# Editing a nanobody against an Agromyces HMA domain-containing protein

The starting design is a 117-residue nanobody that sits mainly against the beta strands of its target, an HMA domain-containing protein from Agromyces.

Target sequence: MCGGGGHGAASETVFRDGTGSSGAPRARARVLAELPDAVVAEYDLTGLTCDNCVRHVTEEFVSLDGVQTVDVRLVVGGVSTVRVKADELLDPTAVAAAVDEAGYVLA

Starting nanobody: QVQLQESGGGLVQPGGSLRLSCAASGSISRFWEMGWYRQAPGKQRELVAAINSYGKPRYADSVKGRFTISRDNAKNTVYLQMNSLKPEDTAVYYCTAEESWGNRKYWGQGTQVTVSS

Modelled complex:
Amino acid sequence: MCGGGGHGAASETVFRDGTGSSGAPRARARVLAELPDAVVAEYDLTGLTCDNCVRHVTEEFVSLDGVQTVDVRLVVGGVSTVRVKADELLDPTAVAAAVDEAGYVLA
Amino acid sequence: QVQLQESGGGLVQPGGSLRLSCAASGSISRFWEMGWYRQAPGKQRELVAAINSYGKPRYADSVKGRFTISRDNAKNTVYLQMNSLKPEDTAVYYCTAEESWGNRKYWGQGTQVTVSS
Repeated sequence: MCGGGGHGAASETVFRDGTGSSGAPRARARVLAELPDAVVAEYDLTGLTCDNCVRHVTEEFVSLDGVQTVDVRLVVGGVSTVRVKADELLDPTAVAAAVDEAGYVLA
Repeated sequence: QVQLQESGGGLVQPGGSLRLSCAASGSISRFWEMGWYRQAPGKQRELVAAINSYGKPRYADSVKGRFTISRDNAKNTVYLQMNSLKPEDTAVYYCTAEESWGNRKYWGQGTQVTVSS
């Protein structure tokens, strides 16, 4: 479905660069809006190659606590963006885990 | 410009059911969220139910278990099935659609729902 290389980027070694007790990966959000009942933020990812990649990322983000909706802008061979509307700013560690579970890399 | 047209409102007895429809003038796949708000006289507009582009719904606590939101992409329509209606559900119900970029939110003109004996 995707171009041939997308599943290879799911190597666990990429997501373990944070070593030791405090080395858990943390996602960096770009906050676009803070509303009375929601926060809109973006996360930059690499490794997405096709619509199946977009679907996987969406599923992981939508499953996070407090997420209302998600939109993914795919840039094949570059930096793709996940825009999230959520009850409050998402836990950076939970976002990093979701990206890792989907098989992609935070940029 | 997207237009949203609600239908299905009316007068119903307590305990009854209604199904609201919201037909969009274009493809609803472009919206990252669609939903229903309601406003009773003298009250602030409140969320009733929303459904995102991936089909996952969310509900206000006051309607959970009684209302069901759904979408039909082929018909560009979102539905609100309202069961076990109570007098406090009386309000004007507005369909909404929201785009992710630009945070543009579209509103229908509203449809009246009245729950009364």

Every structure and effect here comes from computational prediction, not measurement. Residues are numbered sequentially along each chain, without an antibody numbering scheme.

All three binding loops take part. In CDR1, W32 lies across the target's strands and E33 forms a salt bridge with target K85. In CDR2, N52 and R58 hydrogen-bond to target Q68, and Y54 to target T58. In CDR3, E98 also pairs with target K85, while S100 and W101 together cover target D71, R73 and R83. Each round edits the running best, initially this design.

Round 1. Q: In CDR3, G102 only grazes target R83, and N103 has no lasting contact. Does G102A+N103D make the binder stickier? A: Yes, it is predicted to be stickier and becomes the running best. A102 makes no steady contact, but D103 forms a salt bridge with R83. That charge pairing plausibly helps, though alanine could also stiffen the loop, and the two effects cannot be separated.

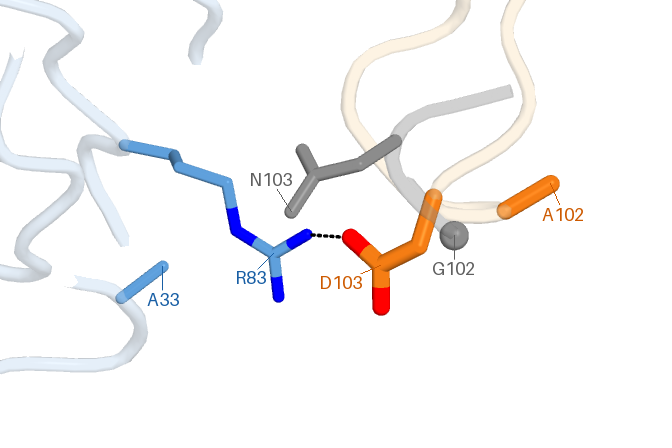
G102A+N103D near target A33 and R83, with old side chains gray, new ones orange and target residues blue. Dashes in these pictures mark polar contacts in a single prediction; the discussion ignores those that don't recur across predictions.

Round 2. Q: Binder E98 pairs with target K85. How does E98Y alter the interaction? A: The predicted interaction is greatly diminished, with no reliable binding pose. Tyrosine removes the negative charge and adds bulk, and either could disturb the fit beside the lysine.

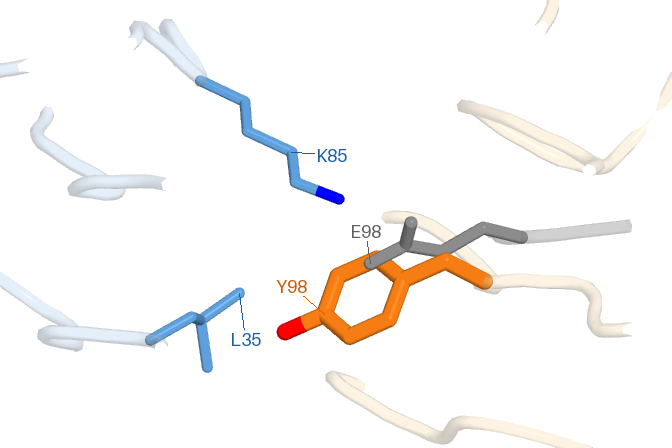
E98Y with target L35 and K85.

Round 3. Q: Binder K56 hydrogen-bonds to the backbone of target V62. Binder S100 touches and hydrogen-bonds to target D71, and makes a backbone hydrogen bond with target R83. Would skipping K56R+S100M mean missing a better binder? A: No, predicted binding declines sharply, and the pose becomes uncertain. Methionine may crowd the serine's polar site, but either edit could be responsible.

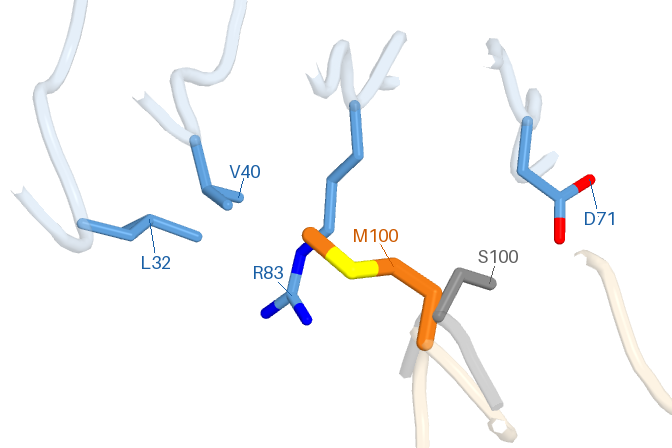
S100M with target L32, V40, D71 and R83.

Round 4. Q: Binder R58 rests on and hydrogen-bonds to target Q68, close to the similarly charged target K85. Binder D103 pairs with target R83. How does R58N+D103N compare with the running best? A: Its predicted affinity falls far short, and no dependable pose emerges. Disturbing two polar contacts at once may be the cause, with each edit's share unknown.

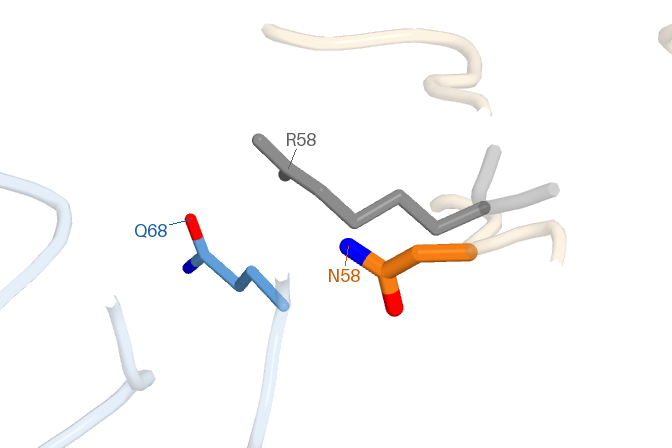
R58N with target Q68.

Round 5. Q: Binder R58 contacts target Q68, while W101 now covers target D71, V72, R73, T81 and R83, hydrogen-bonding to D71. Does R58Q+W101T make the binder stickier? A: No, it is modelled as far less sticky and cannot be placed with confidence. Threonine is probably too small to cover the tryptophan's patch, although losing the arginine may also matter.

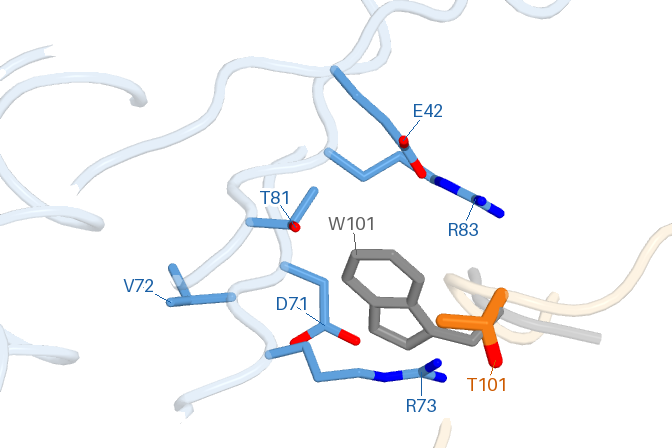
W101T laid onto the earlier design's pose, with target E42, D71, V72, R73, T81 and R83.

Round 6. Q: In CDR2, N52 hydrogen-bonds to the backbone of target Q68 and leans on target T69, while S53 brushes target T69 and V70. What does N52K+S53R do to the interaction? A: It greatly weakens the computed interaction and leaves the pose unresolved. Two long, positive side chains may fit poorly so near each other and the target's backbone.

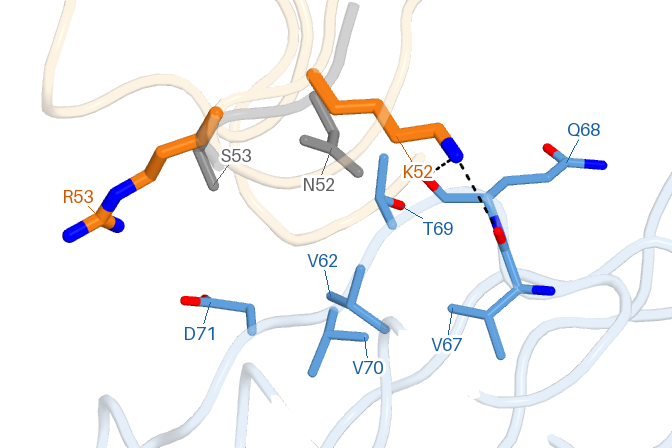
N52K+S53R with target V62 and V67 through D71.

Round 7. Q: Binder Y54, in CDR2, rests against target T58. Would leaving out Y54R mean missing a better binder? A: No, predicted binding declines. R54 still touches T58 and adds packing and a salt bridge with target E59, so the contacts do not explain the drop. A new salt bridge is no guarantee of improvement.

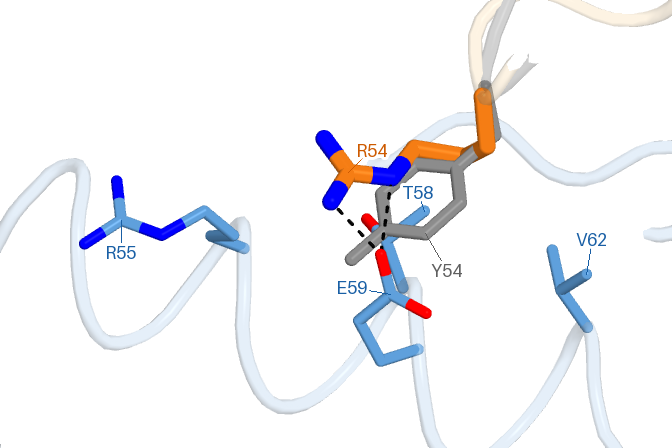
Y54R with target R55, T58, E59 and V62.

Round 8. Q: Binder E98 forms a salt bridge with target K85. How does E98Q measure up to the running best? A: It falls far short in predicted affinity and has no trustworthy pose. Glutamine is nearly the same size as glutamate but neutral, which suggests that this position needs the charge itself.

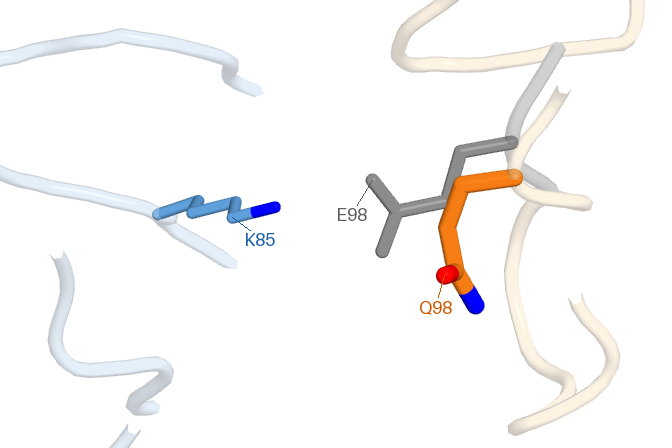
E98Q with target K85.

Round 9. Q: Binder R58 lies against target Q68 and hydrogen-bonds to it. Does R58L alone make the binder stickier? A: No, it is predicted to be much less sticky. L58 touches Q68 without the hydrogen bond. Elsewhere, binder W32 gains contact with target V40, and K56 bonds to the backbone of target V67. Arginine's reach or polarity may matter, but these contacts do not fully explain so large a loss.

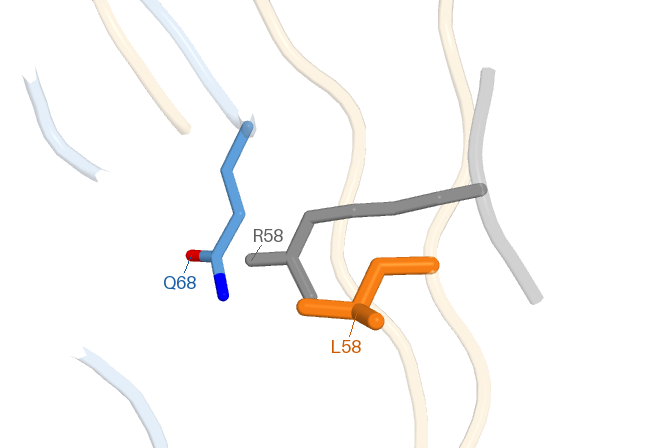
R58L with target Q68.

Round 10. Q: Binder W32 spans target T69, V70, D71, R83, V84 and K85, with a backbone hydrogen bond to T69. How does W32Q change the interaction? A: The modelled interaction is severely diminished, and no convincing pose remains. Glutamine probably cannot replace a broad, flat ring system lying across two strands.

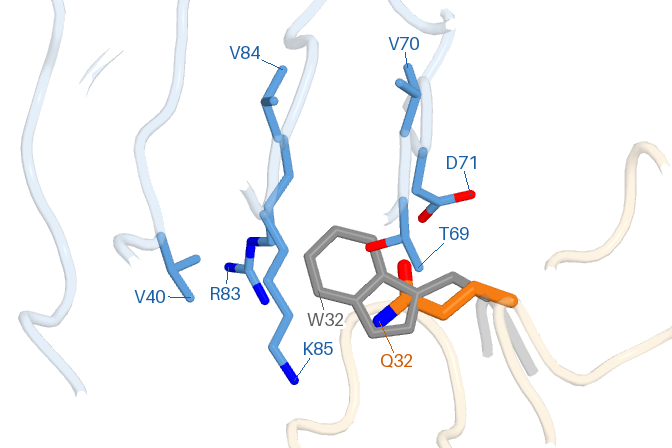
W32Q with target V40, T69 through D71 and R83 through K85.

Round 11. Q: Binder E33 pairs with target K85. Would passing over E33Q mean missing a better binder? A: No, it is expected to bind about the same, and E33 stays. Q33 only skims target Q68, T69 and K85. Binder R58 loses both its hydrogen bond to Q68 and its proximity to the positive K85, changes that may offset each other. This salt bridge appears more dispensable than the one from E98.

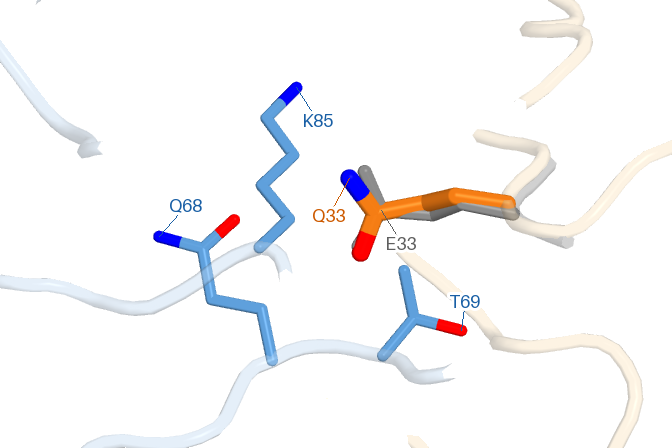
E33Q with target Q68, T69 and K85.

Round 12. Q: Binder W101 lies over target D71, V72, R73, T81 and R83 and hydrogen-bonds to D71. How does W101F compare with the running best? A: It comes out ahead in predicted affinity and is carried forward with G102A+N103D. F101 covers the same residues without the hydrogen bond. The bonds from binder K56 to target V62 and from binder S100 to D71 also disappear. The smaller ring may fit more comfortably, though the contacts alone do not explain the gain.

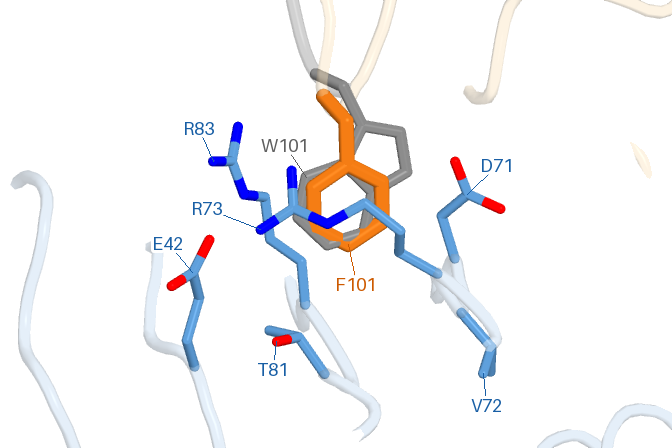
W101F with target E42, D71, V72, R73, T81 and R83.

Round 13. Q: Binder W32 bridges the strands carrying target T69 and K85. Does W32Y make the binder stickier? A: No, it is predicted to be far less sticky, with no reliable placement. An aromatic ring alone seems insufficient, so tryptophan's size and shape probably count.

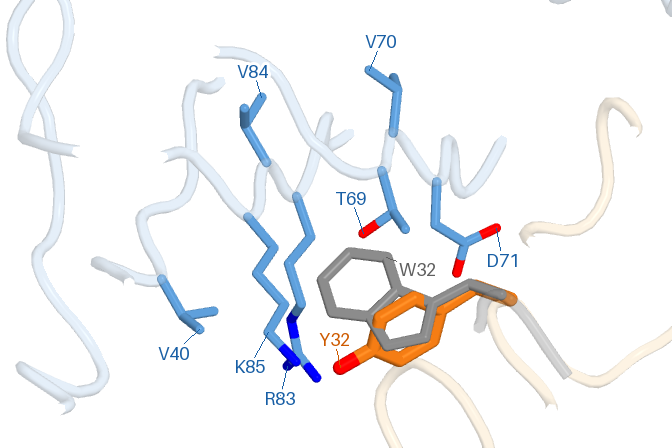
W32Y with target V40, T69 through D71 and R83 through K85.

Round 14. Q: Binder W32 covers those same strands, while S100 touches target D71 and makes a backbone hydrogen bond with target R83. How does W32I+S100H alter the interaction? A: The predicted interaction is diminished. I32 touches only target T69, and H100 hydrogen-bonds to D71 but loses the bond to R83. Nearby contacts shift too, with binder E98 reaching target L35 and F101 leaving target T81. Lost tryptophan coverage is a plausible cause, though neither edit is tested alone.

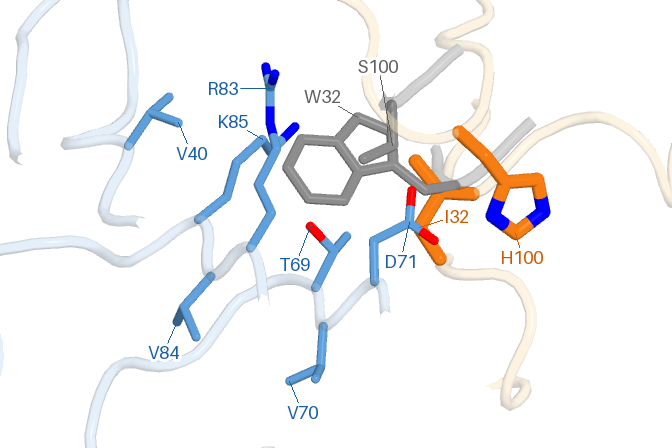
W32I+S100H with target V40, T69 through D71 and R83 through K85.

Round 15. Q: Binder E33 makes a salt bridge with target K85. Would dropping E33K mean missing a better binder? A: No, computed binding declines steeply, and the pose is uncertain. Since neutral glutamine is tolerated here, the likely problem is a new positive charge facing K85.

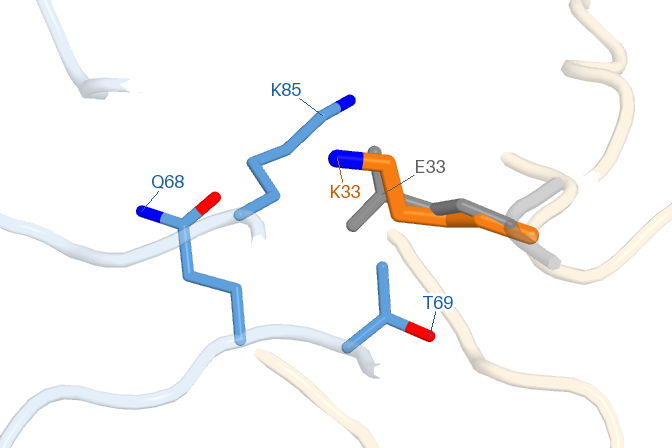
E33K laid onto the earlier design's pose, with target Q68, T69 and K85.

Round 16. Q: Binder F101 covers target D71, V72, R73, T81 and R83. How does F101Y fare against the running best? A: Its predicted affinity falls short. Y101 keeps only R73 and R83, although binder K56 and S100 regain their hydrogen bonds. Binder K105 also comes near the positive target K85. The added hydroxyl may displace the ring, costing more in packing than the restored bonds return.

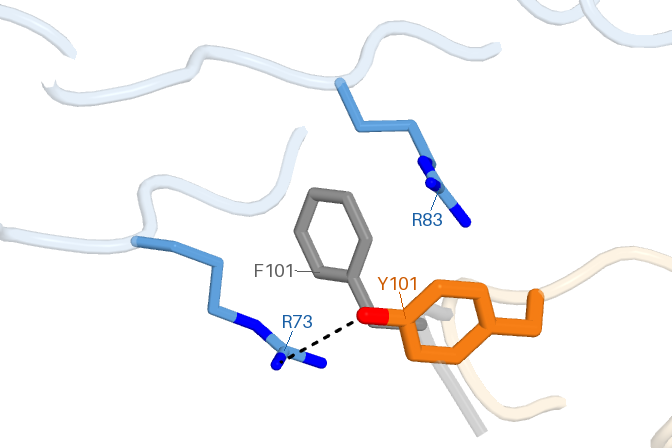
F101Y with target R73 and R83, the old binder laid onto the new pose.

Round 17. Q: Binder E33 and D103 pair with target K85 and R83, respectively. Does E33Y+D103S make the binder stickier? A: No, it is modelled as less sticky. Y33 rests on target Q68, T69 and K85, and S103 hydrogen-bonds to R83. Binder R58 trades its hydrogen bond to Q68 for a salt bridge with target D87. Because position 33 can do without its charge, the cost may lie in tyrosine's bulk or the lost charge at 103.

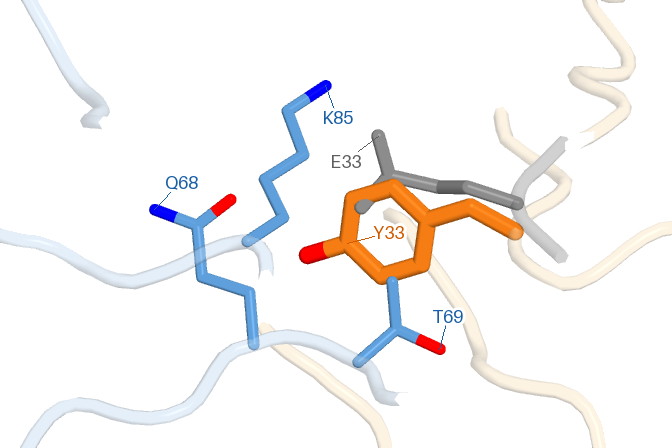
E33Y with target Q68, T69 and K85.

Round 18. Q: Binder Y54 now leans on V62, in a target helix. What does Y54N do to the interaction? A: It leaves the predicted interaction about the same, and Y54 stays. N54 makes only glancing contact with target T58 and V62, while binder K56 regains its hydrogen bond to the V62 backbone. The ring may contribute little, or that bond may compensate.

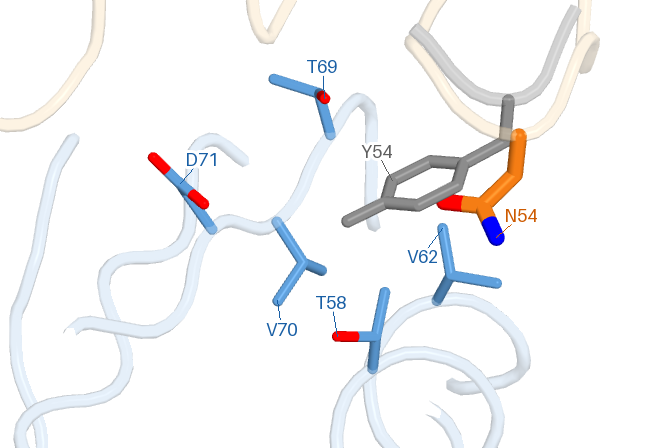
Y54N with target T58, V62 and T69 through D71.

Round 19. Q: Binder R58 hydrogen-bonds to target Q68, and D103 pairs with target R83. With F101 now present, how does R58N+D103N compare with the running best? A: It falls short in predicted affinity. N58 touches Q68 without a hydrogen bond, and N103 offers R83 a hydrogen bond in place of the salt bridge. The neutral amides seem to be weaker partners, though their separate effects remain unknown.

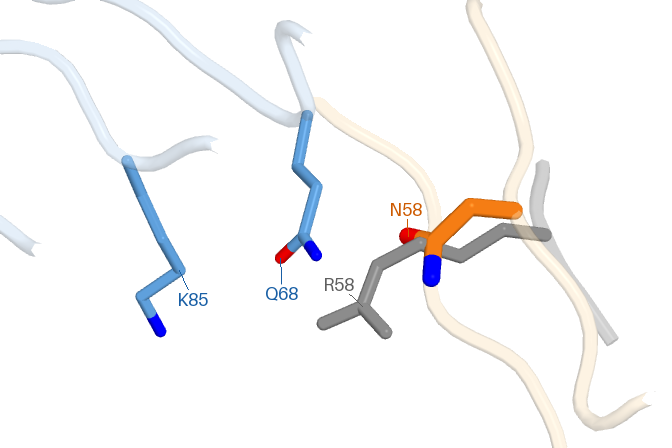
R58N with target Q68 and K85.

The best design overall carries W101F+G102A+N103D. It is predicted to bind far better than the start, and its interface is modelled with confidence.

Final nanobody: QVQLQESGGGLVQPGGSLRLSCAASGSISRFWEMGWYRQAPGKQRELVAAINSYGKPRYADSVKGRFTISRDNAKNTVYLQMNSLKPEDTAVYYCTAEESFADRKYWGQGTQVTVSS

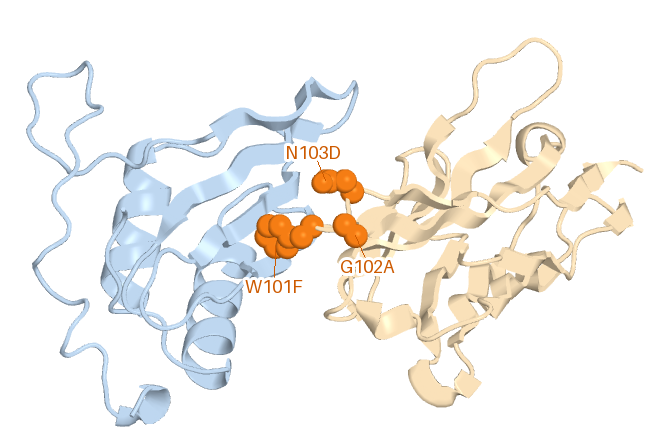
The final complex, with the target pale blue, the binder pale orange and side chains that differ from the start as orange spheres.

So what does this target want from a binder? The predictions favor two aromatic side chains lying on its strands. Binder position 32 prefers tryptophan, spanning target T69 to D71 and R83 to K85, and even tyrosine is a poor substitute. Position 101 prefers phenylalanine to tryptophan or tyrosine on the patch around target R73 and R83.

Around those rings, the predictions favor acids facing the target's positive residues. The case is clearest for E98 opposite target K85, while D103 opposite target R83 is supported only by combined edits and arrives together with A102. Arginine is preferred at binder position 58, beside target Q68. Small, polar N52 and S100 look worth keeping, though neither is edited alone.

Binder positions 33 and 54 are more forgiving, accepting glutamine and asparagine, respectively. The predictions argue against a positive charge at either one, against neutralizing E98, and against giving up broad ring contact for an extra hydrogen bond.